Designing a minibinder against a bacterial DUF2795 protein

The target is a bacterial DUF2795 domain-containing protein, possibly just one domain of it.

Target sequence: MHGGKTTEKTPAGAEVASVLHPAGAPADTVGIQRLLGAIEYPVDRDALVMKALSGGAARGLVDVLRRLPDRWYTSPADVNRAIGDIE

Starting binder, 70 residues: SVERLIERNGEIILALARNNPDFTEDDVYLFFDLLERRLRRRRLASRGVRRQVRRMKRRVLRAVRRKAAA

This is the structural model for those sequences.
């Protein structure tokens, strides 16, 4: 009887897109994950924004990255957490 | 070197300016503002480097404006 869905704690509910759209208009989730995967960590906020611009990222994503705390980021997970914290 | 890095990043941005209809003059200003800030913070913004950056920025702006006019 038990168990069928108990291991699905990460379905759509934990998607980065969910944390990137406080106004209901999500940023380009595929674009952000491609960006974050192409970066050599650690990087600071300005490097994230410049990398996004160089990759042709949508302006909505660029604007989200500009709102991040001005600190060093160590991994894609670190960036995703920070994005979630400001959304 | 710093000069080679500026040239490489500038060529990438120039390609976007020429080929990506969604890349705007505001994106150019933002990119170069950030680049200039990084160079200043790292004490790499010598007069020659600033001149190189300014020349590249003008080149990129001209490309964006030409695309917008076409």
């Amino acid at each position: 009887m038990h168990g069928g869905k108990t291991t699905e704690k990460t379905p759509a509910g934990a998607e980065v897109a969910s944390v990137l759209h406080p106004a209901g208009a999500p940023a380009d989730t595929v674009g952000i994950q491609r960006l974050l995967g192409a970066i050599e960590y650690p990087v600071d906020r300005d490097a994230l924004v410049m990398k996004a611009l160089s990759g042709g990222a949508a302006r909505g994503l660029v604007d989200v990255l500009r709102r991040l705390p001005d600190r060093w980021y160590t991994s894609p997970a670190d960036v995703n957490r920070a994005i979630g914290d400001i959304e | 070197s710093v000069e080679r890095l500026i040239e490489r990043n500038g060529e990438i941005i120039l390609a976007l300016a020429r080929n990506n209809p969604d890349f705007t003059e505001d994106d150019v200003y933002l990119f170069f503002d950030l680049l200039e800030r990084r160079l200043r913070r790292r004490r790499l913004a010598s007069r020659g480097v600033r001149r190189q950056v300014r020349r590249m920025k003008r080149r990129v702006l001209r490309a964006v404006r030409r695309k917008a006019a076409a």

The target's site is mostly helical. It includes nonpolar Val49, Met50 and Leu53, small Ala47, Ser54 and Gly56, acidic Asp44, Asp46 and Asp70, and basic Arg45, Arg59 and Arg66.

All structures and binding effects here are computed, not measured. Each variant makes substitutions in the reference, the best binder so far, beginning with the starting design.

1. Problem: Binder Leu30 rests against target Val49, Leu53 and Arg66, while binder Arg38 forms a salt bridge with target Asp44. How does Leu30→Trp + Arg38→Ile fare? Solution: It ranks far worse, and no reliable pose emerges. Tryptophan may be too bulky, and isoleucine cannot keep the salt bridge, but their effects cannot be separated.

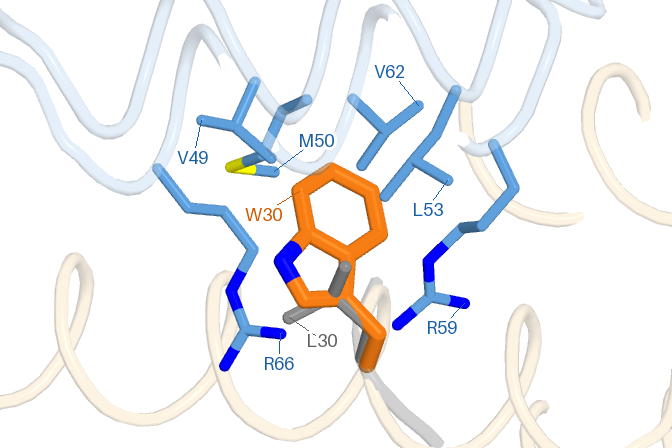
Leu30→Trp overlaid on the reference pose, with the old side chain gray, the new one orange, and target Val49, Met50, Leu53 and Arg66 blue. Only one of the repeated predictions is pictured each time, with dashes for its possible hydrogen bonds; the text counts only contacts that most of the models share.

2. Problem: Binder Leu34 touches target Asp46, Val49 and Met50; binder Arg37 pairs with target Asp46 but lies near the like charge of target Arg45. What follows from Leu34→Gln + Arg37→Gly? Solution: The variant comes out far behind in the prediction, without a dependable placement. Glutamine may be too polar here, while glycine removes a salt bridge and could loosen the helix.

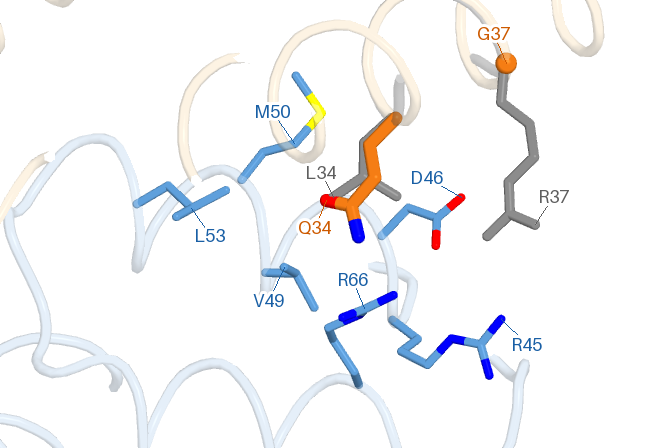
Leu34→Gln + Arg37→Gly overlaid on the reference pose, with target Arg45, Asp46, Val49 and Met50.

3. Problem: Phe31, on the binder's second helix, lies against target Met50 and Leu53. What does Phe31→Tyr do? Solution: It ranks better and becomes the reference. Tyrosine keeps an aromatic ring against the same two residues, so the contacts do not explain why adding a hydroxyl helps.

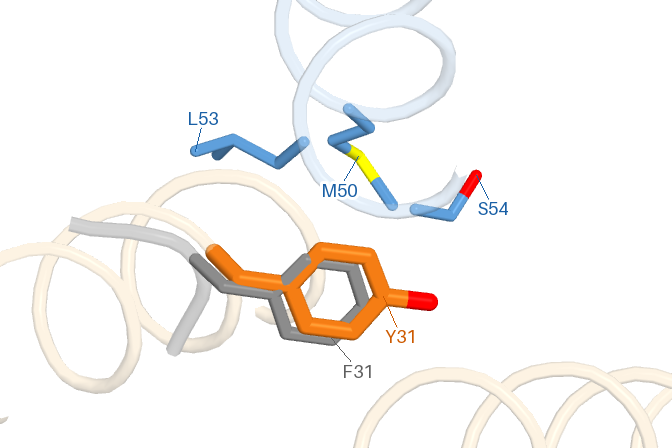
Phe31→Tyr beside target Met50, Leu53 and Ser54.

4. Problem: Binder Arg42 has no lasting contact with the target. How does Arg42→Lys compare? Solution: The ranking is about level, and the reference stays. Lysine also finds no steady partner, and it preserves the positive charge, so presumably little changes.

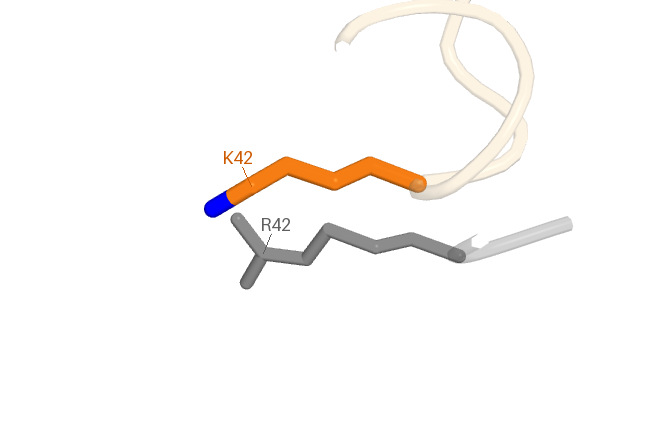
Arg42→Lys, with no target residue near enough to draw.

5. Problem: Binder Leu16 meets target Ser54 and Gly56, and binder Leu30 meets target Val49, Leu53 and Arg66. Where does Leu16→Phe + Leu30→Pro rank? Solution: Far worse, with the binder's position left uncertain. Proline lacks the backbone hydrogen-bond donor that a helix uses and probably distorts the second helix, though the larger phenylalanine may contribute.

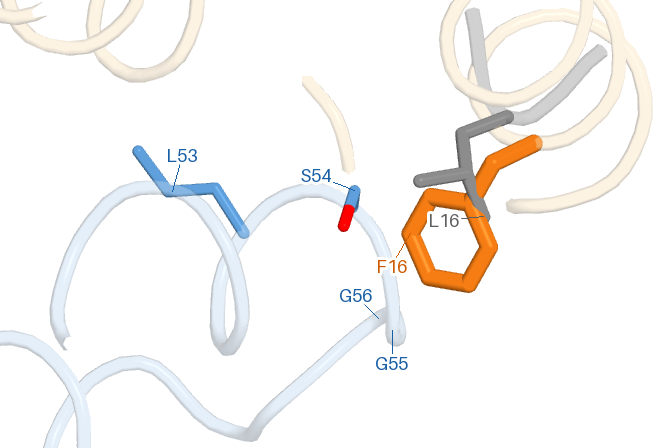
Leu16→Phe overlaid on the reference pose, with target Leu53, Ser54, Gly55 and Gly56.

6. Problem: Asn9, on the binder's first helix, has no consistent target partner. What is the effect of Asn9→His? Solution: The variant ranks much worse. Histidine makes no steady contact either, and binder Arg37 gains a salt bridge to target Asp70. These contacts leave the drop unexplained.

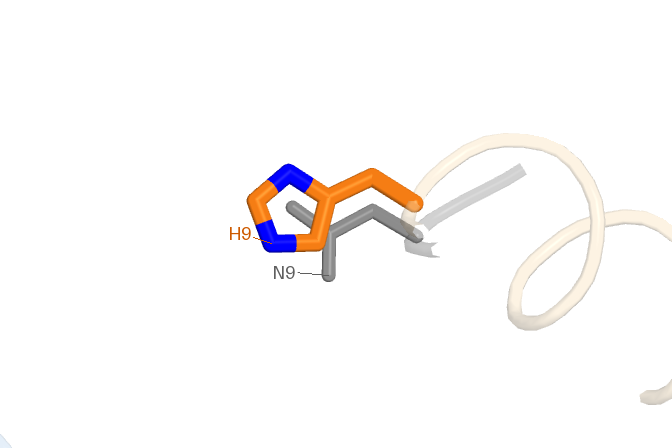
Asn9→His, with no target residue in drawing range.

7. Problem: Binder Arg4, also on the first helix, makes no regular contact with the target. What happens with Arg4→Ala? Solution: The prediction is essentially unchanged, so arginine is kept. Alanine likewise stays out of the interface, suggesting that the long, charged side chain matters little here.

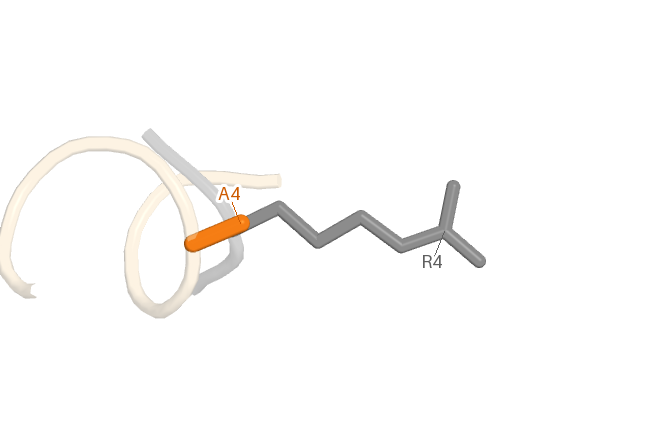
Arg4→Ala, with the target too distant to draw.

8. Problem: Phe23, in a binder loop, only grazes target Leu53. How does Phe23→Trp perform? Solution: It comes out far behind in the prediction, although tryptophan sits more fully against Leu53. The added contact does not account for this; perhaps the larger ring strains the loop.

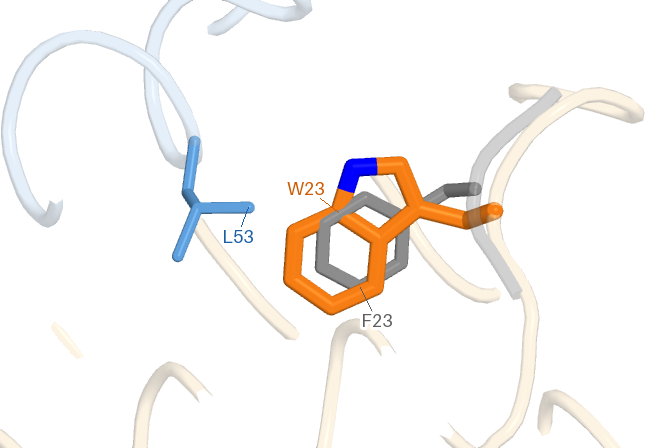
Phe23→Trp beside target Leu53, with the old binder overlaid on the new pose.

9. Problem: Binder Phe23 brushes target Leu53, and binder Leu35 leans on target Met50. What comes of Phe23→Leu + Leu35→Ile? Solution: The pair ranks far worse and yields no trustworthy pose. The loop may need its phenyl ring, or isoleucine, which branches next to the backbone, may suit the helix less well than leucine.

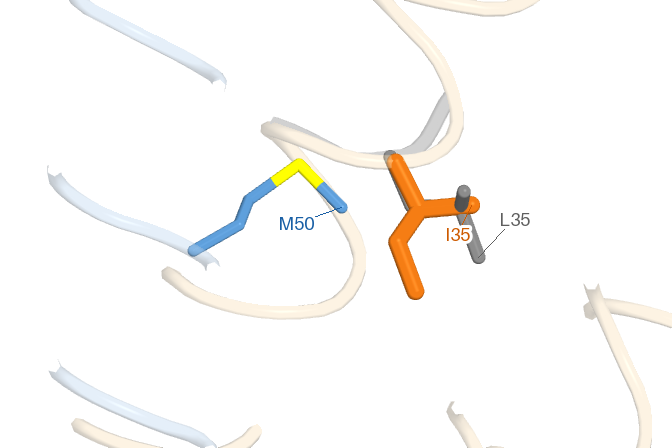
Leu35→Ile overlaid on the reference pose, with target Met50.

10. Problem: Ile12 and Ile13, on the binder's first helix, both touch target Ser54. How does Ile12→His + Ile13→Ser compare? Solution: It falls far behind in the prediction. Binder His12 still touches Ser54 and adds a hydrogen bond to its backbone, but binder Ser13 has no steady contact, and binder Leu16 loses target Gly56. The lost nonpolar packing probably outweighs the new bond.

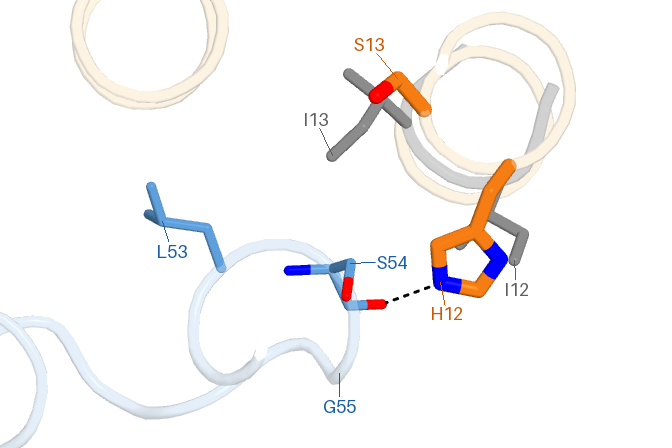
Ile12→His + Ile13→Ser beside target Leu53, Ser54 and Gly55.

11. Problem: Binder Leu34 sits against target Asp46, Val49 and Met50, and binder Leu35 also reaches Met50. What does Leu34→Met + Leu35→Ile do? Solution: The ranking is much worse, and the binder cannot be placed reliably. Both side chains remain nonpolar and similar in size, which suggests that shape matters at one or both positions.

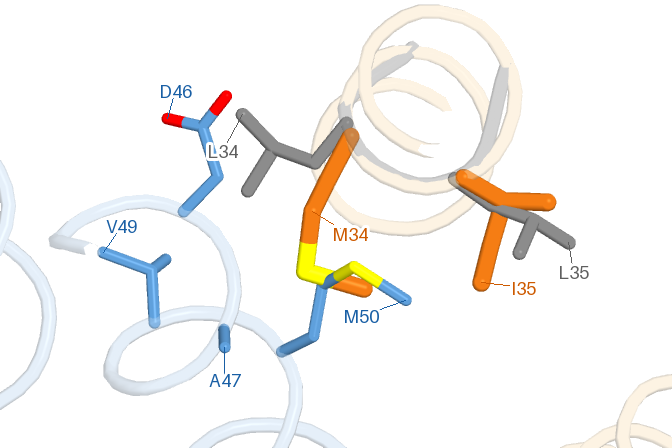
Leu34→Met + Leu35→Ile overlaid on the reference pose, with target Asp46, Ala47, Val49 and Met50.

12. Problem: Binder Leu5 has no steady target partner, while binder Arg38 pairs with target Asp44. How does Leu5→Ser + Arg38→Gln fare? Solution: It comes out ahead in the prediction, and both substitutions join Tyr31 in the reference. Binder Ser5 stays out of the interface, and Gln38 trades the salt bridge for light contact with target Ala47 and Met50. Binder Arg37 gains a bridge to target Asp70, though it also did so in variant 6. Removing a charge may ease repulsion along the binder's arginine-rich helix, but neither substitution can be credited alone.

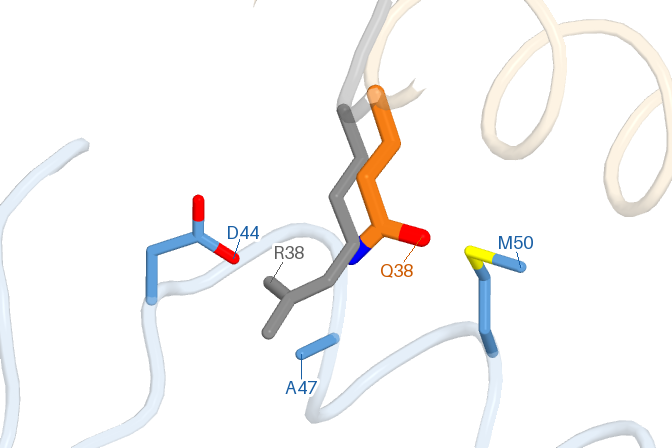
Arg38→Gln beside target Asp44, Ala47 and Met50.

13. Problem: Binder Leu16 contacts target Ser54 and Gly56; binder Arg37 now bridges to target Asp46 and Asp70, near target Arg45. Where does Leu16→Phe + Arg37→Asp rank? Solution: Far worse, with no convincing bound arrangement. Aspartate would probably repel the two acidic residues that arginine attracted, and phenylalanine may crowd the target's backbone.

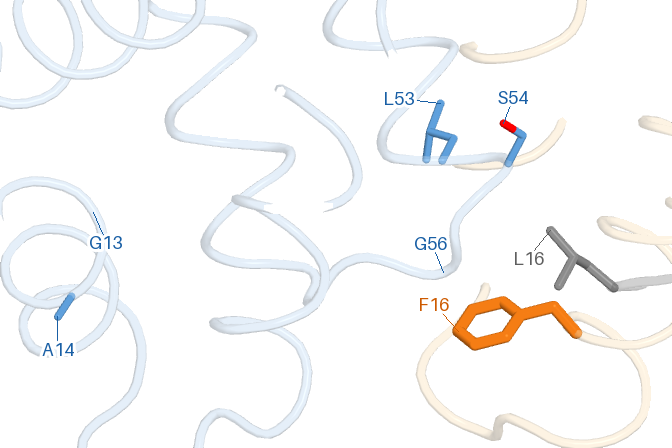
Leu16→Phe beside target Gly13, Ala14, Leu53, Ser54 and Gly56.

14. Problem: Binder Gln38 just reaches target Ala47 and Met50. What changes with Gln38→Met? Solution: The two designs rank about equally, so glutamine stays. Methionine makes fuller contact with both residues, and the binder shifts on the target. That shift may offset any benefit from the added packing.

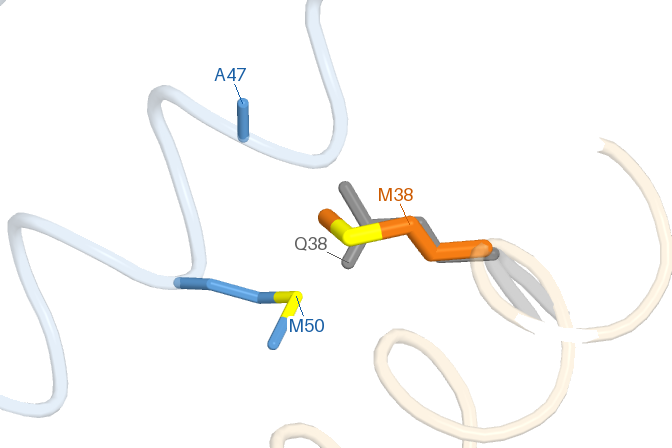
Gln38→Met beside target Ala47 and Met50.

15. Problem: Binder Leu16 lies over target Ser54 and Gly56, and binder Leu35 over target Met50. What is the result of Leu16→Asp + Leu35→Ile? Solution: The prediction puts it far behind and gives no secure pose. Burying aspartate's charge could be costly, but Leu35→Ile, shared with variants 9 and 11 and never tried alone, could also be responsible.

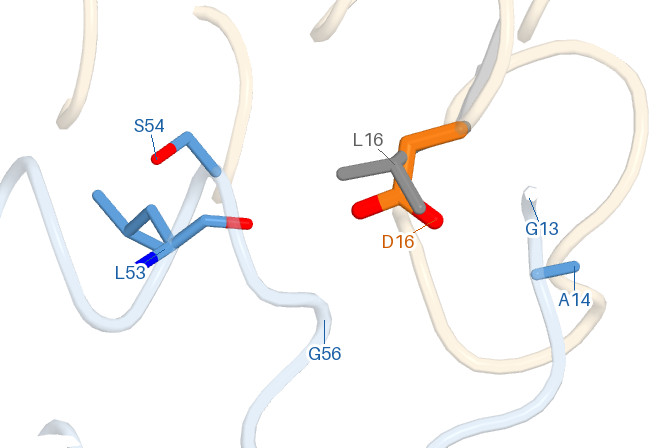
Leu16→Asp overlaid on the reference pose, with target Leu53, Ser54 and Gly56.

16. Problem: Binder Leu30 nestles among target Val49, Leu53 and Arg66. How does Leu30→Glu perform? Solution: It ranks far worse. Glutamate still touches Leu53 and Arg66 and forms a salt bridge with the latter, but it loses Val49. The ion pair apparently cannot repay the cost of placing a charge against a partly nonpolar surface.

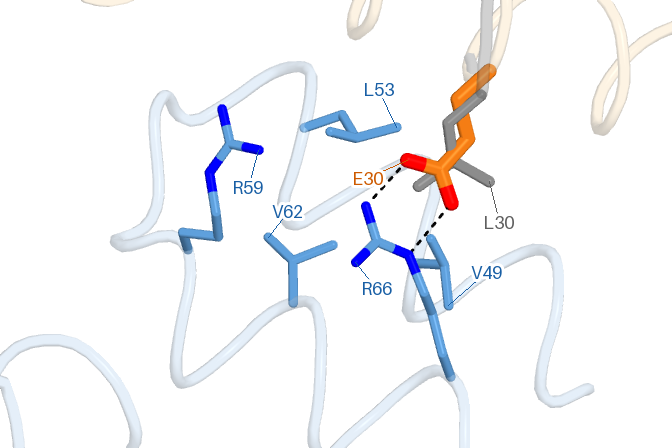
Leu30→Glu beside target Val49, Leu53, Arg59, Val62 and Arg66.

17. Problem: Binder Ile13 touches target Ser54, and binder Leu34 touches target Asp46, Val49 and Met50. What follows from Ile13→Met + Leu34→Tyr? Solution: This variant comes out far behind in the prediction, its placement unresolved. Tyrosine may be too large for the space leucine fills, although methionine could also disturb the first helix's packing.

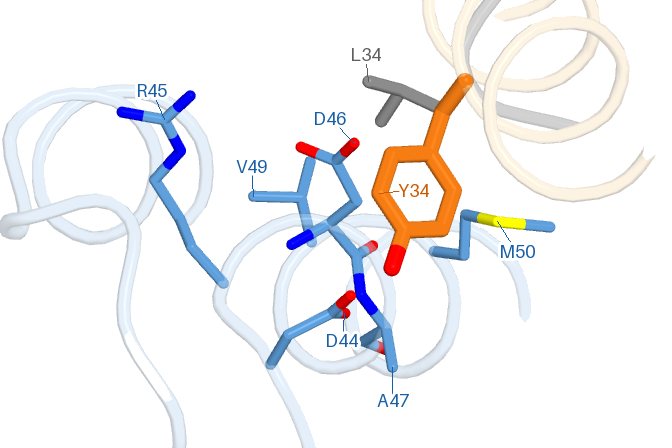
Leu34→Tyr overlaid on the reference pose, with target Asp46, Ala47, Val49 and Met50.

The best design overall is variant 12, which carries Leu5→Ser + Phe31→Tyr + Arg38→Gln. It ranks far better than the start, and its interface is predicted with confidence.

Final sequence: SVERSIERNGEIILALARNNPDFTEDDVYLYFDLLERQLRRRRLASRGVRRQVRRMKRRVLRAVRRKAAA

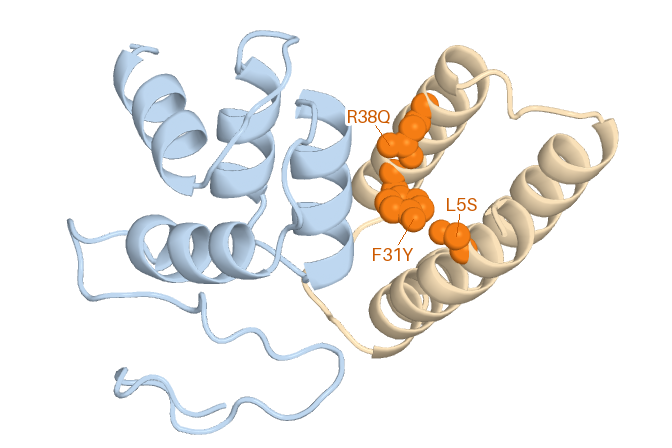
The final complex, with the target pale blue, the binder pale orange, and side chains that differ from the start as orange spheres.

Against this target, the predictions favor a nonpolar helical face, binder Leu30, Tyr31, Leu34 and Leu35, covering target Val49, Met50 and Leu53. Tyrosine is preferred to phenylalanine at 31, and leucine strongly to glutamate at 30. On the binder's first helix, they favor aliphatic Ile12, Ile13 and Leu16 around target Ser54, although the evidence for these three, and for positions 34 and 35, comes only from paired substitutions.

Complementary charges flank this modelled core: binder Asp27, never varied, pairs with target Arg59, and binder Arg37 and Arg41 with target Asp46 and Asp70. Binder position 38 need not be charged, as glutamine and methionine rank alike alongside Ser5. The predictions argue against histidine at binder position 9 and tryptophan at 23, and, less directly, against bulky rings, charges or helix breakers in place of the interface leucines. They favor preserving the nonpolar fit over trading it for an extra hydrogen bond or salt bridge.